# Reading the FliT surface, one antibody change at a time

A lysine makes a good first landmark on this target. It sits on a helix, its positive charge close to oily side chains, so a binder here has to satisfy both characters. The target is the flagellar protein FliT, from Planctomycetota, and the binder is an antibody Fv.

Target sequence: MDSKEDQNPFDQLEGLLEKQIQLATQNKYADVESITETTNSLVKQLSNKKPDDFKQKQERILQLYKKLDLILSAEKKLVKDQQQQADNVRKIINTYHIPSR

Starting design: VH: QVQLVQSGAEVKKPGSSVKVSCKASGGSIFTSGVSWVRQAPGQGLEWMGWILLFLEATNYAQKFQGRVIITADESSNTAYMELNSLKSEDTAVYYCAKDASPSSYGSSLFFSGALDIWGQGTMVTVSS VL: DIVLTQTPLSLPVSLGDQASISCRSSQSLLHSNGNTYLHWYLQKPGQSPKLLIYKVSNRYSGVPDRFSGSGSGTDFTLKISRVEAEDLGVYFCSQMSFLSPGTFGAGTKLELK

Computed backbone of the complex, before any changes:
Amino acid sequence: MDSKEDQNPFDQLEGLLEKQIQLATQNKYADVESITETTNSLVKQLSNKKPDDFKQKQERILQLYKKLDLILSAEKKLVKDQQQQADNVRKIINTYHIPSR
Amino acid sequence: QVQLVQSGAEVKKPGSSVKVSCKASGGSIFTSGVSWVRQAPGQGLEWMGWILLFLEATNYAQKFQGRVIITADESSNTAYMELNSLKSEDTAVYYCAKDASPSSYGSSLFFSGALDIWGQGTMVTVSS
Amino acid sequence: DIVLTQTPLSLPVSLGDQASISCRSSQSLLHSNGNTYLHWYLQKPGQSPKLLIYKVSNRYSGVPDRFSGSGSGTDFTLKISRVEAEDLGVYFCSQMSFLSPGTFGAGTKLELK
């Protein structure tokens, strides 16, 4: 857990959200939840030091949150709704260049 | 532990605007969602919108889109709700409320949708 | 928007009665992670609402165990096993997620007969 200047909290959060999205696309929802406490703790630290590219980081993190929430909000009970949500998730993943697993 | 204290009651004329403040103490709201909810006299609760400050993300109920502006200021630990073009139907108590996230409620998202801490409410009366 | 329909809108009781309040959602609230972001609030006269139950069945801190929540999908219930005077007021169900607009049920007024 080396605290170097290249590993600021915003980059760490981005990485954790990308990991959560990867796990969610693999239906590993318990693993997604196990990371959530770490992401919440990290977010609490963001207010003390804002990088020069803060606005770009905000936008990136917001898009990752939207993607994760869409994946996690997919309903499984209605075949038609499940198909539409799965198609929407696949489209978002392809748009944001998320690693396939 | 977090407490939310809102600005005082306001009396407004139709067509004017109001800006209600919601100051937090006992903890930062920077990473919490803050919602604004109103209640007309004798009526139920009506969600207006929310802000997640560290992302500068907002979401507004369709009914208020274009009239409501929700902002927050990290340095003063204060959220704001501005409602423009006031009508008599906007007479209500306006509440701010904090999302329980981030918390240990077992959510896989930062935003749980549960509002655990509420301000005391601000009465806004719109009369001609 | 997701519509939450509460029944009944008024529930007269005697102290010590069991009370049951229904909240029905216009669409399923179940997420892929198994969570359902359906919550219950009590508003006593002249007070701000207070969170009672979060995520269907979890009692918020300090809420007595006579309150319980249950349900899944579209149908949810709040039960009070033995109504006390301090339980009188208006009960609201709510749903909210990051991407979806928050909504409340119309409320159920728990009141003495």

That lysine is K55. In the starting design, H:E56 pairs with it through a salt bridge, while H:F54, H:L55, H:F110 and L:F98 cover nearby greasy residues such as V43, I61, L62 and Y65. H: and L: mark the binder's heavy and light chains, numbered sequentially; residues without a prefix belong to the target.

Structures and outcomes here are all computed estimates, and only experiments could confirm them. Each step changes the template, the best design so far, and a variant replaces it only by ranking higher.

## H:S103I/H:S108T

Both serines sit in CDR-H3. S103 grazes E37 and N40, while the backbone of S108 hydrogen-bonds to T36. What do a larger, oily side chain and an extra methyl do?

Prediction: the variant roughly matches the template in silico, so the template stays. T108 packs on V32, E33 and L72 but gives up the T36 bond, and I103 finds no steady partner. H:L109 and H:F110 also lose a contact each, so gains and losses may cancel.

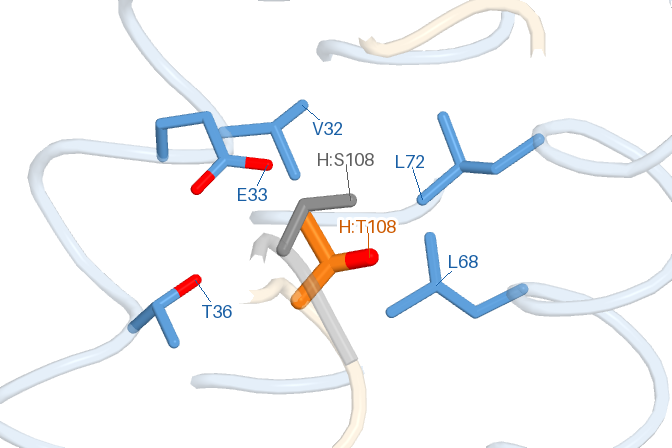
H:S108T near target residues E33, T36 and L72, with the old side chain gray, the new one orange and the target blue. Dashes in these pictures mark polar contacts in a single prediction; a bond that most other predictions lack is treated as absent in the text.

## H:L55E/H:F110Y

L55, in CDR-H2, packs on I61 and L62. F110, in CDR-H3, packs on L13, V43 and Y65. Can this oily ground take an acid and a hydroxyl?

Prediction: the pair strongly underperforms in silico, and the template is kept. The variant's pose is too uncertain to read new contacts. A likely reason is polarity: E55 would put a negative charge where leucine met oily side chains. F110Y may share the blame.

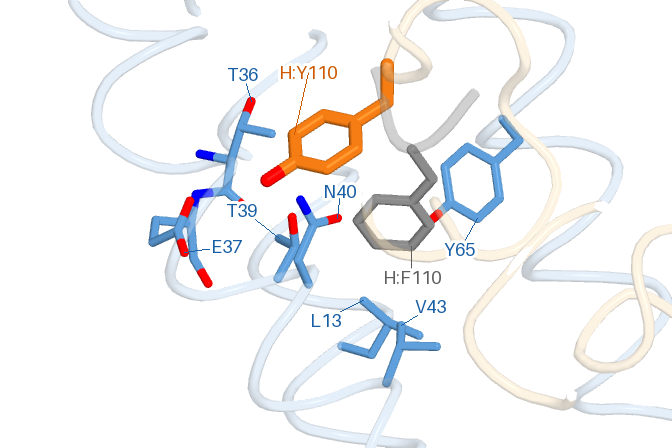
H:F110Y laid onto the earlier design's pose, near target residues L13, V43 and Y65.

## H:T31Y/L:F98Y

T31, in CDR-H1, packs on V43. L:F98, in CDR-L3, spans L62, Y65, K66 and D69. Would a tyrosine at each place serve better?

Prediction: this variant is expected to reduce affinity by a wide margin, and the template stands. No reliable pose emerges. Tyrosine is much bulkier than threonine, so crowding at H:31 is one possible cause, but the step cannot separate the two changes.

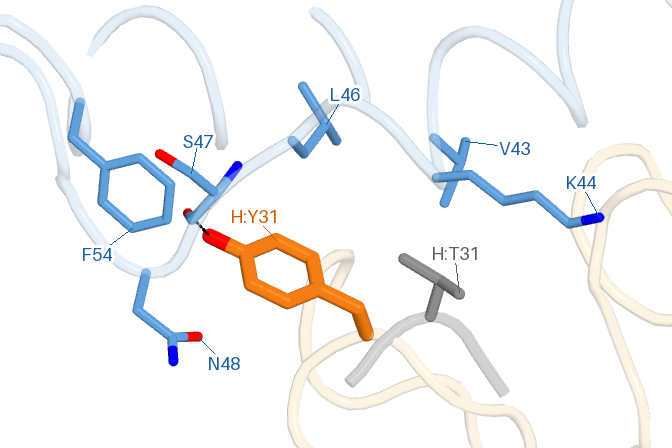
H:T31Y near target residues V43, L46 and F54.

## H:G106I/L:F98Y

The same light-chain change returns, now beside G106, a CDR-H3 glycine that just brushes E33. Is there room for a branched side chain?

Prediction: the variant underperforms in silico, and the template does not change. Again the modelled contacts are too unsure to interpret. Isoleucine brings bulk and no charge or polar group to offer E33, which may count against it, though L:F98Y could be responsible too.

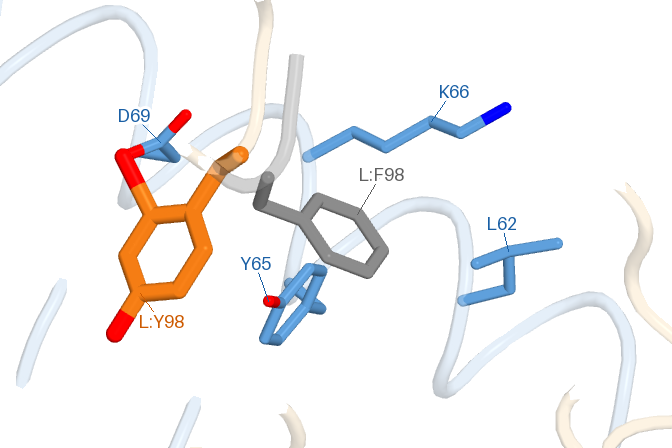
L:F98Y near target residues L62, Y65, K66 and D69.

## H:S108V/L:N35Y

S108 is tried as valine, alongside a change in CDR-L1, where N35 only just reaches E33. Can a tyrosine there make more of that acid?

Prediction: affinity is expected to stay about level, so the template remains. Y35 does gain a hydrogen bond to E33 and packs on it, and V108 packs there too. The T36 bond disappears, however, which may offset the gain.

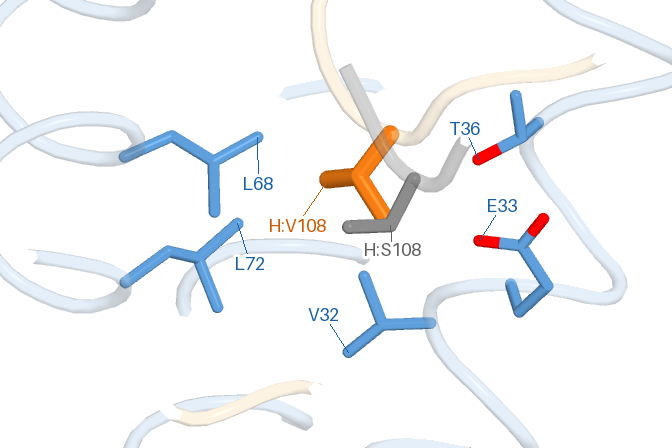
H:S108V near target residues V32, E33 and T36.

## H:E56S/H:S108L

E56, in CDR-H2, holds the salt bridge with K55 and packs on Q58. What happens when serine replaces it while S108 becomes leucine?

Prediction: no clear difference from the template in silico, so nothing is carried forward. S56 loses the charge pairing but hydrogen-bonds to Q58. L108 trades the T36 bond for packing on L68, and H:F30 additionally reaches F54. The new oily contacts may compensate for the lost charge pair.

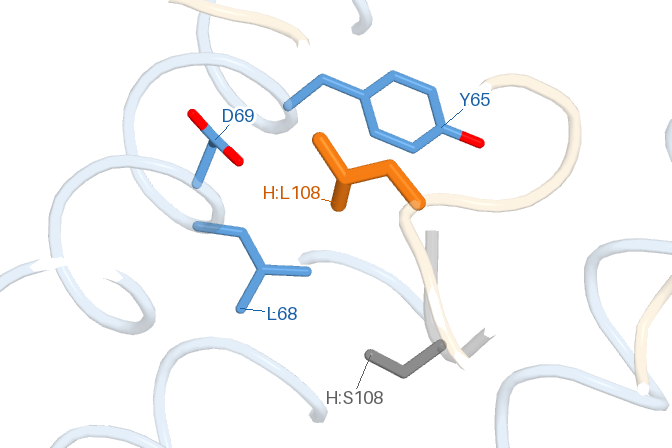
H:S108L, with the old binder laid onto the new pose, near target residues Y65, L68 and D69.

## H:T31Y/H:L55G

Here the larger residue at H:31 is paired with the loss of a whole side chain at H:55. Can the heavy chain still hold I61 and L62?

Prediction: the variant falls far below the template in silico and is dropped. Its pose cannot be trusted in detail. Glycine has no side chain with which to replace leucine's packing, a plausible reason for the drop, although T31Y may add to it.

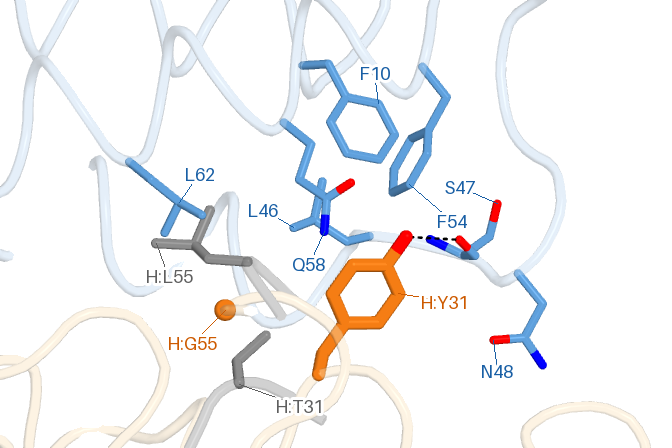
H:T31Y and H:L55G near target residues L46, F54, Q58 and L62.

## H:S107Q/H:S108Y

S107 lightly touches T36, next to the S108 backbone bond. Does this stretch of CDR-H3 accept two much larger side chains?

Prediction: the pair is expected to reduce affinity, and the template holds. The model gives no dependable new contacts. Both replacements are far bulkier than serine, so crowding is a fair inference, with neither singled out.

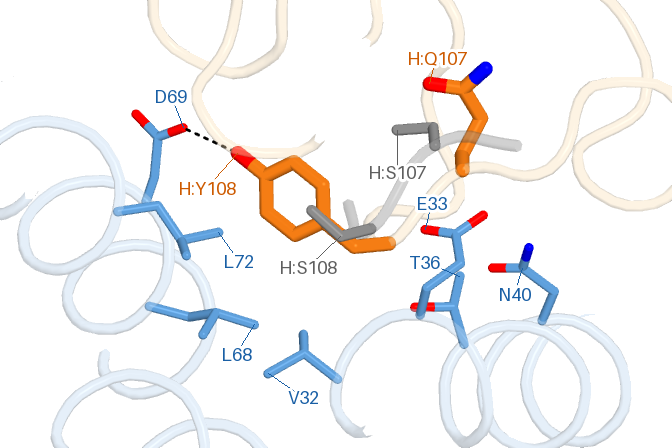
H:S107Q and H:S108Y near target residues E33, T36 and N40.

## H:P102K/H:F110Y

P102, in CDR-H3, packs on N40. It becomes lysine while F110 again gains a hydroxyl. Does either polar group find a use?

Prediction: the variant underperforms heavily in silico, leaving the template in place. The binding pose is unresolved. Y110 would bring a polar group toward L13 and V43, which may be costly, but K102 is an equally open suspect.

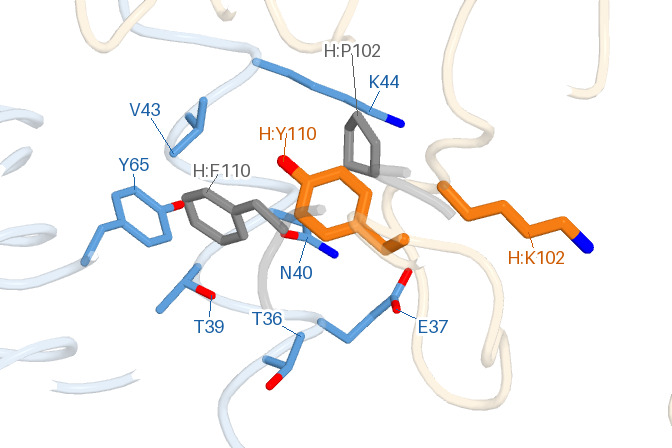
H:P102K and H:F110Y laid onto the earlier design's pose, near target residues N40, V43 and Y65.

## H:F30M/L:S28F

F30, in CDR-H1, packs on L46 and S47. L:S28, in CDR-L1, has no steady target contact. Can a flexible oily chain replace one ring while another is added elsewhere?

Prediction: affinity is expected to fall sharply, and the template is retained. With no firm pose, the contacts offer little explanation. Methionine is oily but not aromatic, so losing the ring at H:30 may matter; the exposed L:F28 may matter as well.

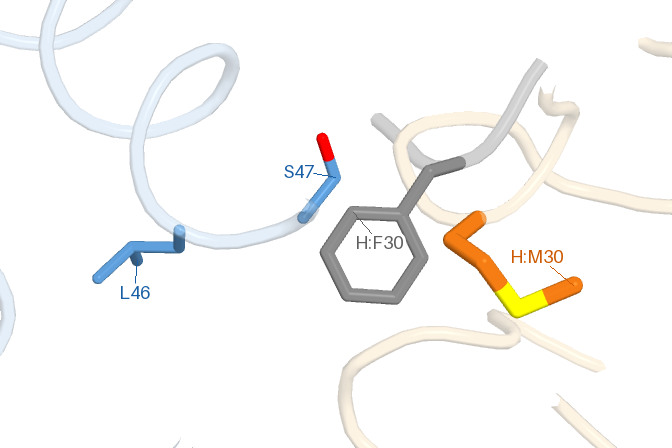
H:F30M near target residues L46 and S47.

## H:F30I/L:H31S

L:H31, in CDR-L1, packs on L72 and S73, and its side chain hydrogen-bonds to the L72 backbone. What if both it and H:F30 lose their rings?

Prediction: the variant ranks far below the template, which carries on. Its contacts cannot be read with confidence. Serine is much smaller than histidine and may leave L72 and S73 poorly covered, though H:F30I also removes a ring.

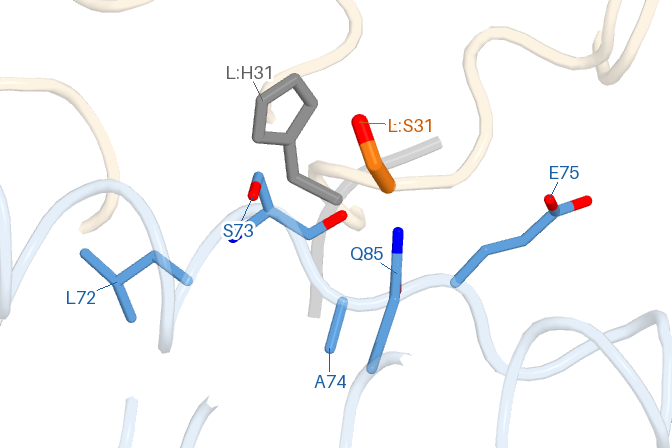
L:H31S laid onto the earlier design's pose, near target residues L72 and S73.

## H:F54G/H:P102I

F54, in CDR-H2, packs on V43 and L46, and its backbone hydrogen-bonds to Q58. Can the interface spare that ring while P102 becomes isoleucine?

Prediction: a large loss in silico, and the template is unchanged. No settled pose is available. Glycine removes all of phenylalanine's oily surface, the simplest explanation, but P102I is not cleared.

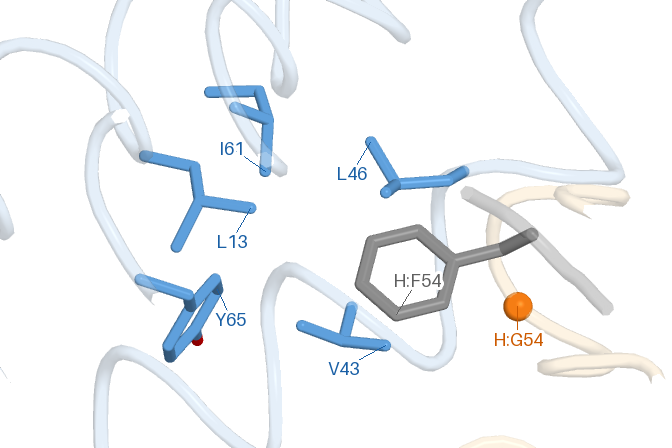
H:F54G near target residues V43, L46 and I61.

## H:F30Y/L:H31Y

Both positions now receive a tyrosine, which keeps a ring and adds a hydroxyl. Does that suit a surface mixing oily and polar residues?

Prediction: the pair outperforms the template in silico and becomes the new template. Y30 packs on L46 and N48. L:Y31 keeps L72 and S73 and adds packing and a hydrogen bond to D69, while H:F110 loses L13. Rings with some polarity seem to fit this mixed surface, though the step does not show which tyrosine matters more.

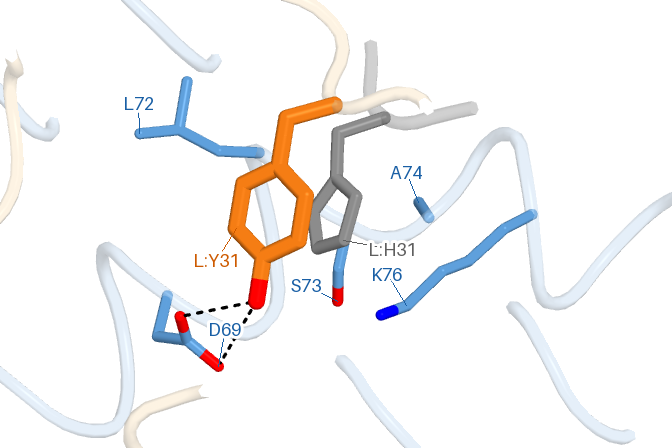
L:H31Y near target residues D69, L72 and S73.

## L:Y31T/L:F98Y

From the new template, the fresh L:Y31 becomes threonine, and L:F98 is tried once more as tyrosine. Is a small hydroxyl-bearing residue enough beside D69?

Prediction: the variant underperforms by a large margin, so the template stays. The modelled pose is not reliable. Threonine keeps a hydroxyl but lacks the ring, which may explain part of the loss; L:F98Y may explain the rest.

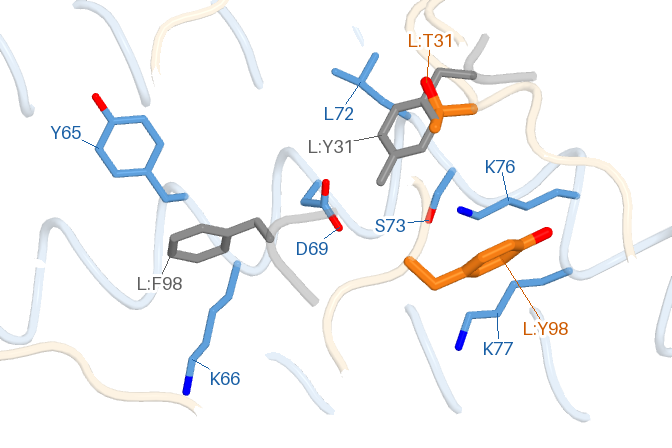
L:Y31T and L:F98Y laid onto the earlier design's pose, near target residues Y65, D69 and L72.

## L:S32A/L:L99I

L:S32, in CDR-L1, packs on Y29 and L72 and hydrogen-bonds to the L72 backbone through both its backbone and its side chain. L:L99, in CDR-L3, packs on K66, D69, L70 and Y96, with a backbone bond to D69. What do two trims in shape and polarity do?

Prediction: the variant is expected to enhance affinity, and it becomes the template. A32 keeps its packing and the backbone-to-backbone bond. I99 loses Y96 and its own D69 bond, but L:S97 and the L:F98 backbone now bond to D69. That replacement may help, without showing which change drives it.

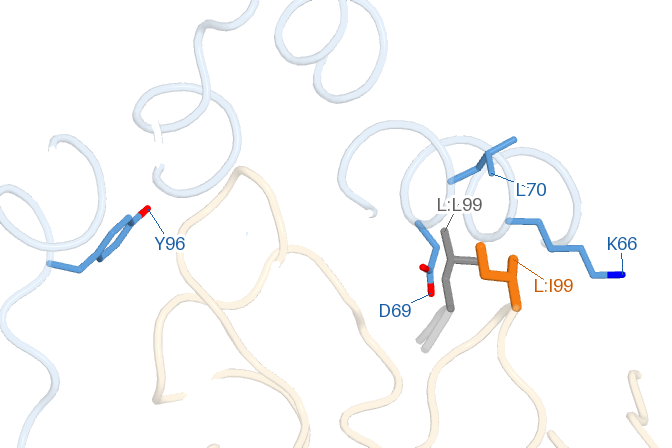
L:L99I near target residues K66, D69, L70 and Y96.

## H:Y30I/H:S103N

Y30 now packs on L46, S47 and N48 and hydrogen-bonds to N48. S103 still only grazes N40 and K44. Can isoleucine do the tyrosine's work while asparagine takes over at 103?

Prediction: the variant underperforms in silico, and the template survives. I30 has no steady contact with the target, while N103 touches the same two residues as before. Losing the ring and its polar group is the likelier cause, though the changes were not tested apart.

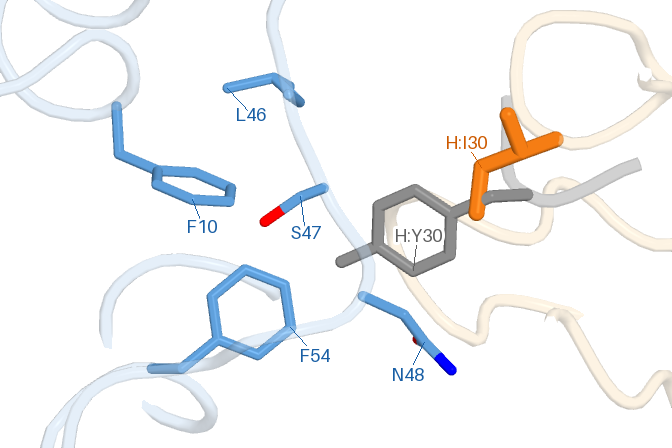
H:Y30I near target residues L46, S47, N48 and F54.

## The best design

The last template is the overall best, predicted to rank far above the start. It carries H:F30Y, L:H31Y, L:S32A and L:L99I, and its modelled interface is moderately confident.

Final design: VH: QVQLVQSGAEVKKPGSSVKVSCKASGGSIYTSGVSWVRQAPGQGLEWMGWILLFLEATNYAQKFQGRVIITADESSNTAYMELNSLKSEDTAVYYCAKDASPSSYGSSLFFSGALDIWGQGTMVTVSS VL: DIVLTQTPLSLPVSLGDQASISCRSSQSLLYANGNTYLHWYLQKPGQSPKLLIYKVSNRYSGVPDRFSGSGSGTDFTLKISRVEAEDLGVYFCSQMSFISPGTFGAGTKLELK

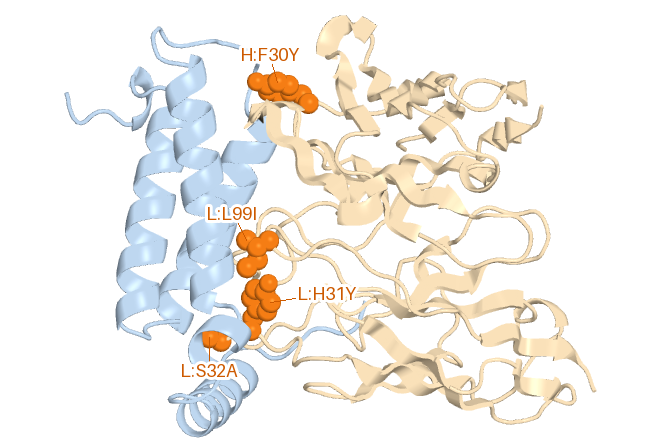
The whole final complex, target pale blue and binder pale orange, with the changed side chains as orange spheres.

## What this target wants from a binder

The predictions favor an aromatic residue at H:30 against L46 to N48, with tyrosine ahead of isoleucine and, less certainly, methionine. They also favor tyrosine at L:31, near D69, L72 and S73, over histidine, serine or threonine. Every one of these comparisons came with a second change.

The oily core is best left oily: phenylalanine at H:54, H:110 and L:98, and leucine at H:55. Glycine at H:54, glutamate or glycine at H:55, and tyrosine at H:110 or L:98 appeared only in losing pairs. Threonine at H:31 and proline at H:102 are also safer kept, with the same doubt.

Small or compact residues, alanine at L:32 and isoleucine at L:99, are favored together. H:108 looks forgiving of threonine, valine or leucine, but tyrosine there, paired with H:S107Q, did worse. The H:E56 salt bridge to K55 remains in the best design, yet serine cost nothing visible alongside H:S108L, so that charge pair may be useful rather than essential.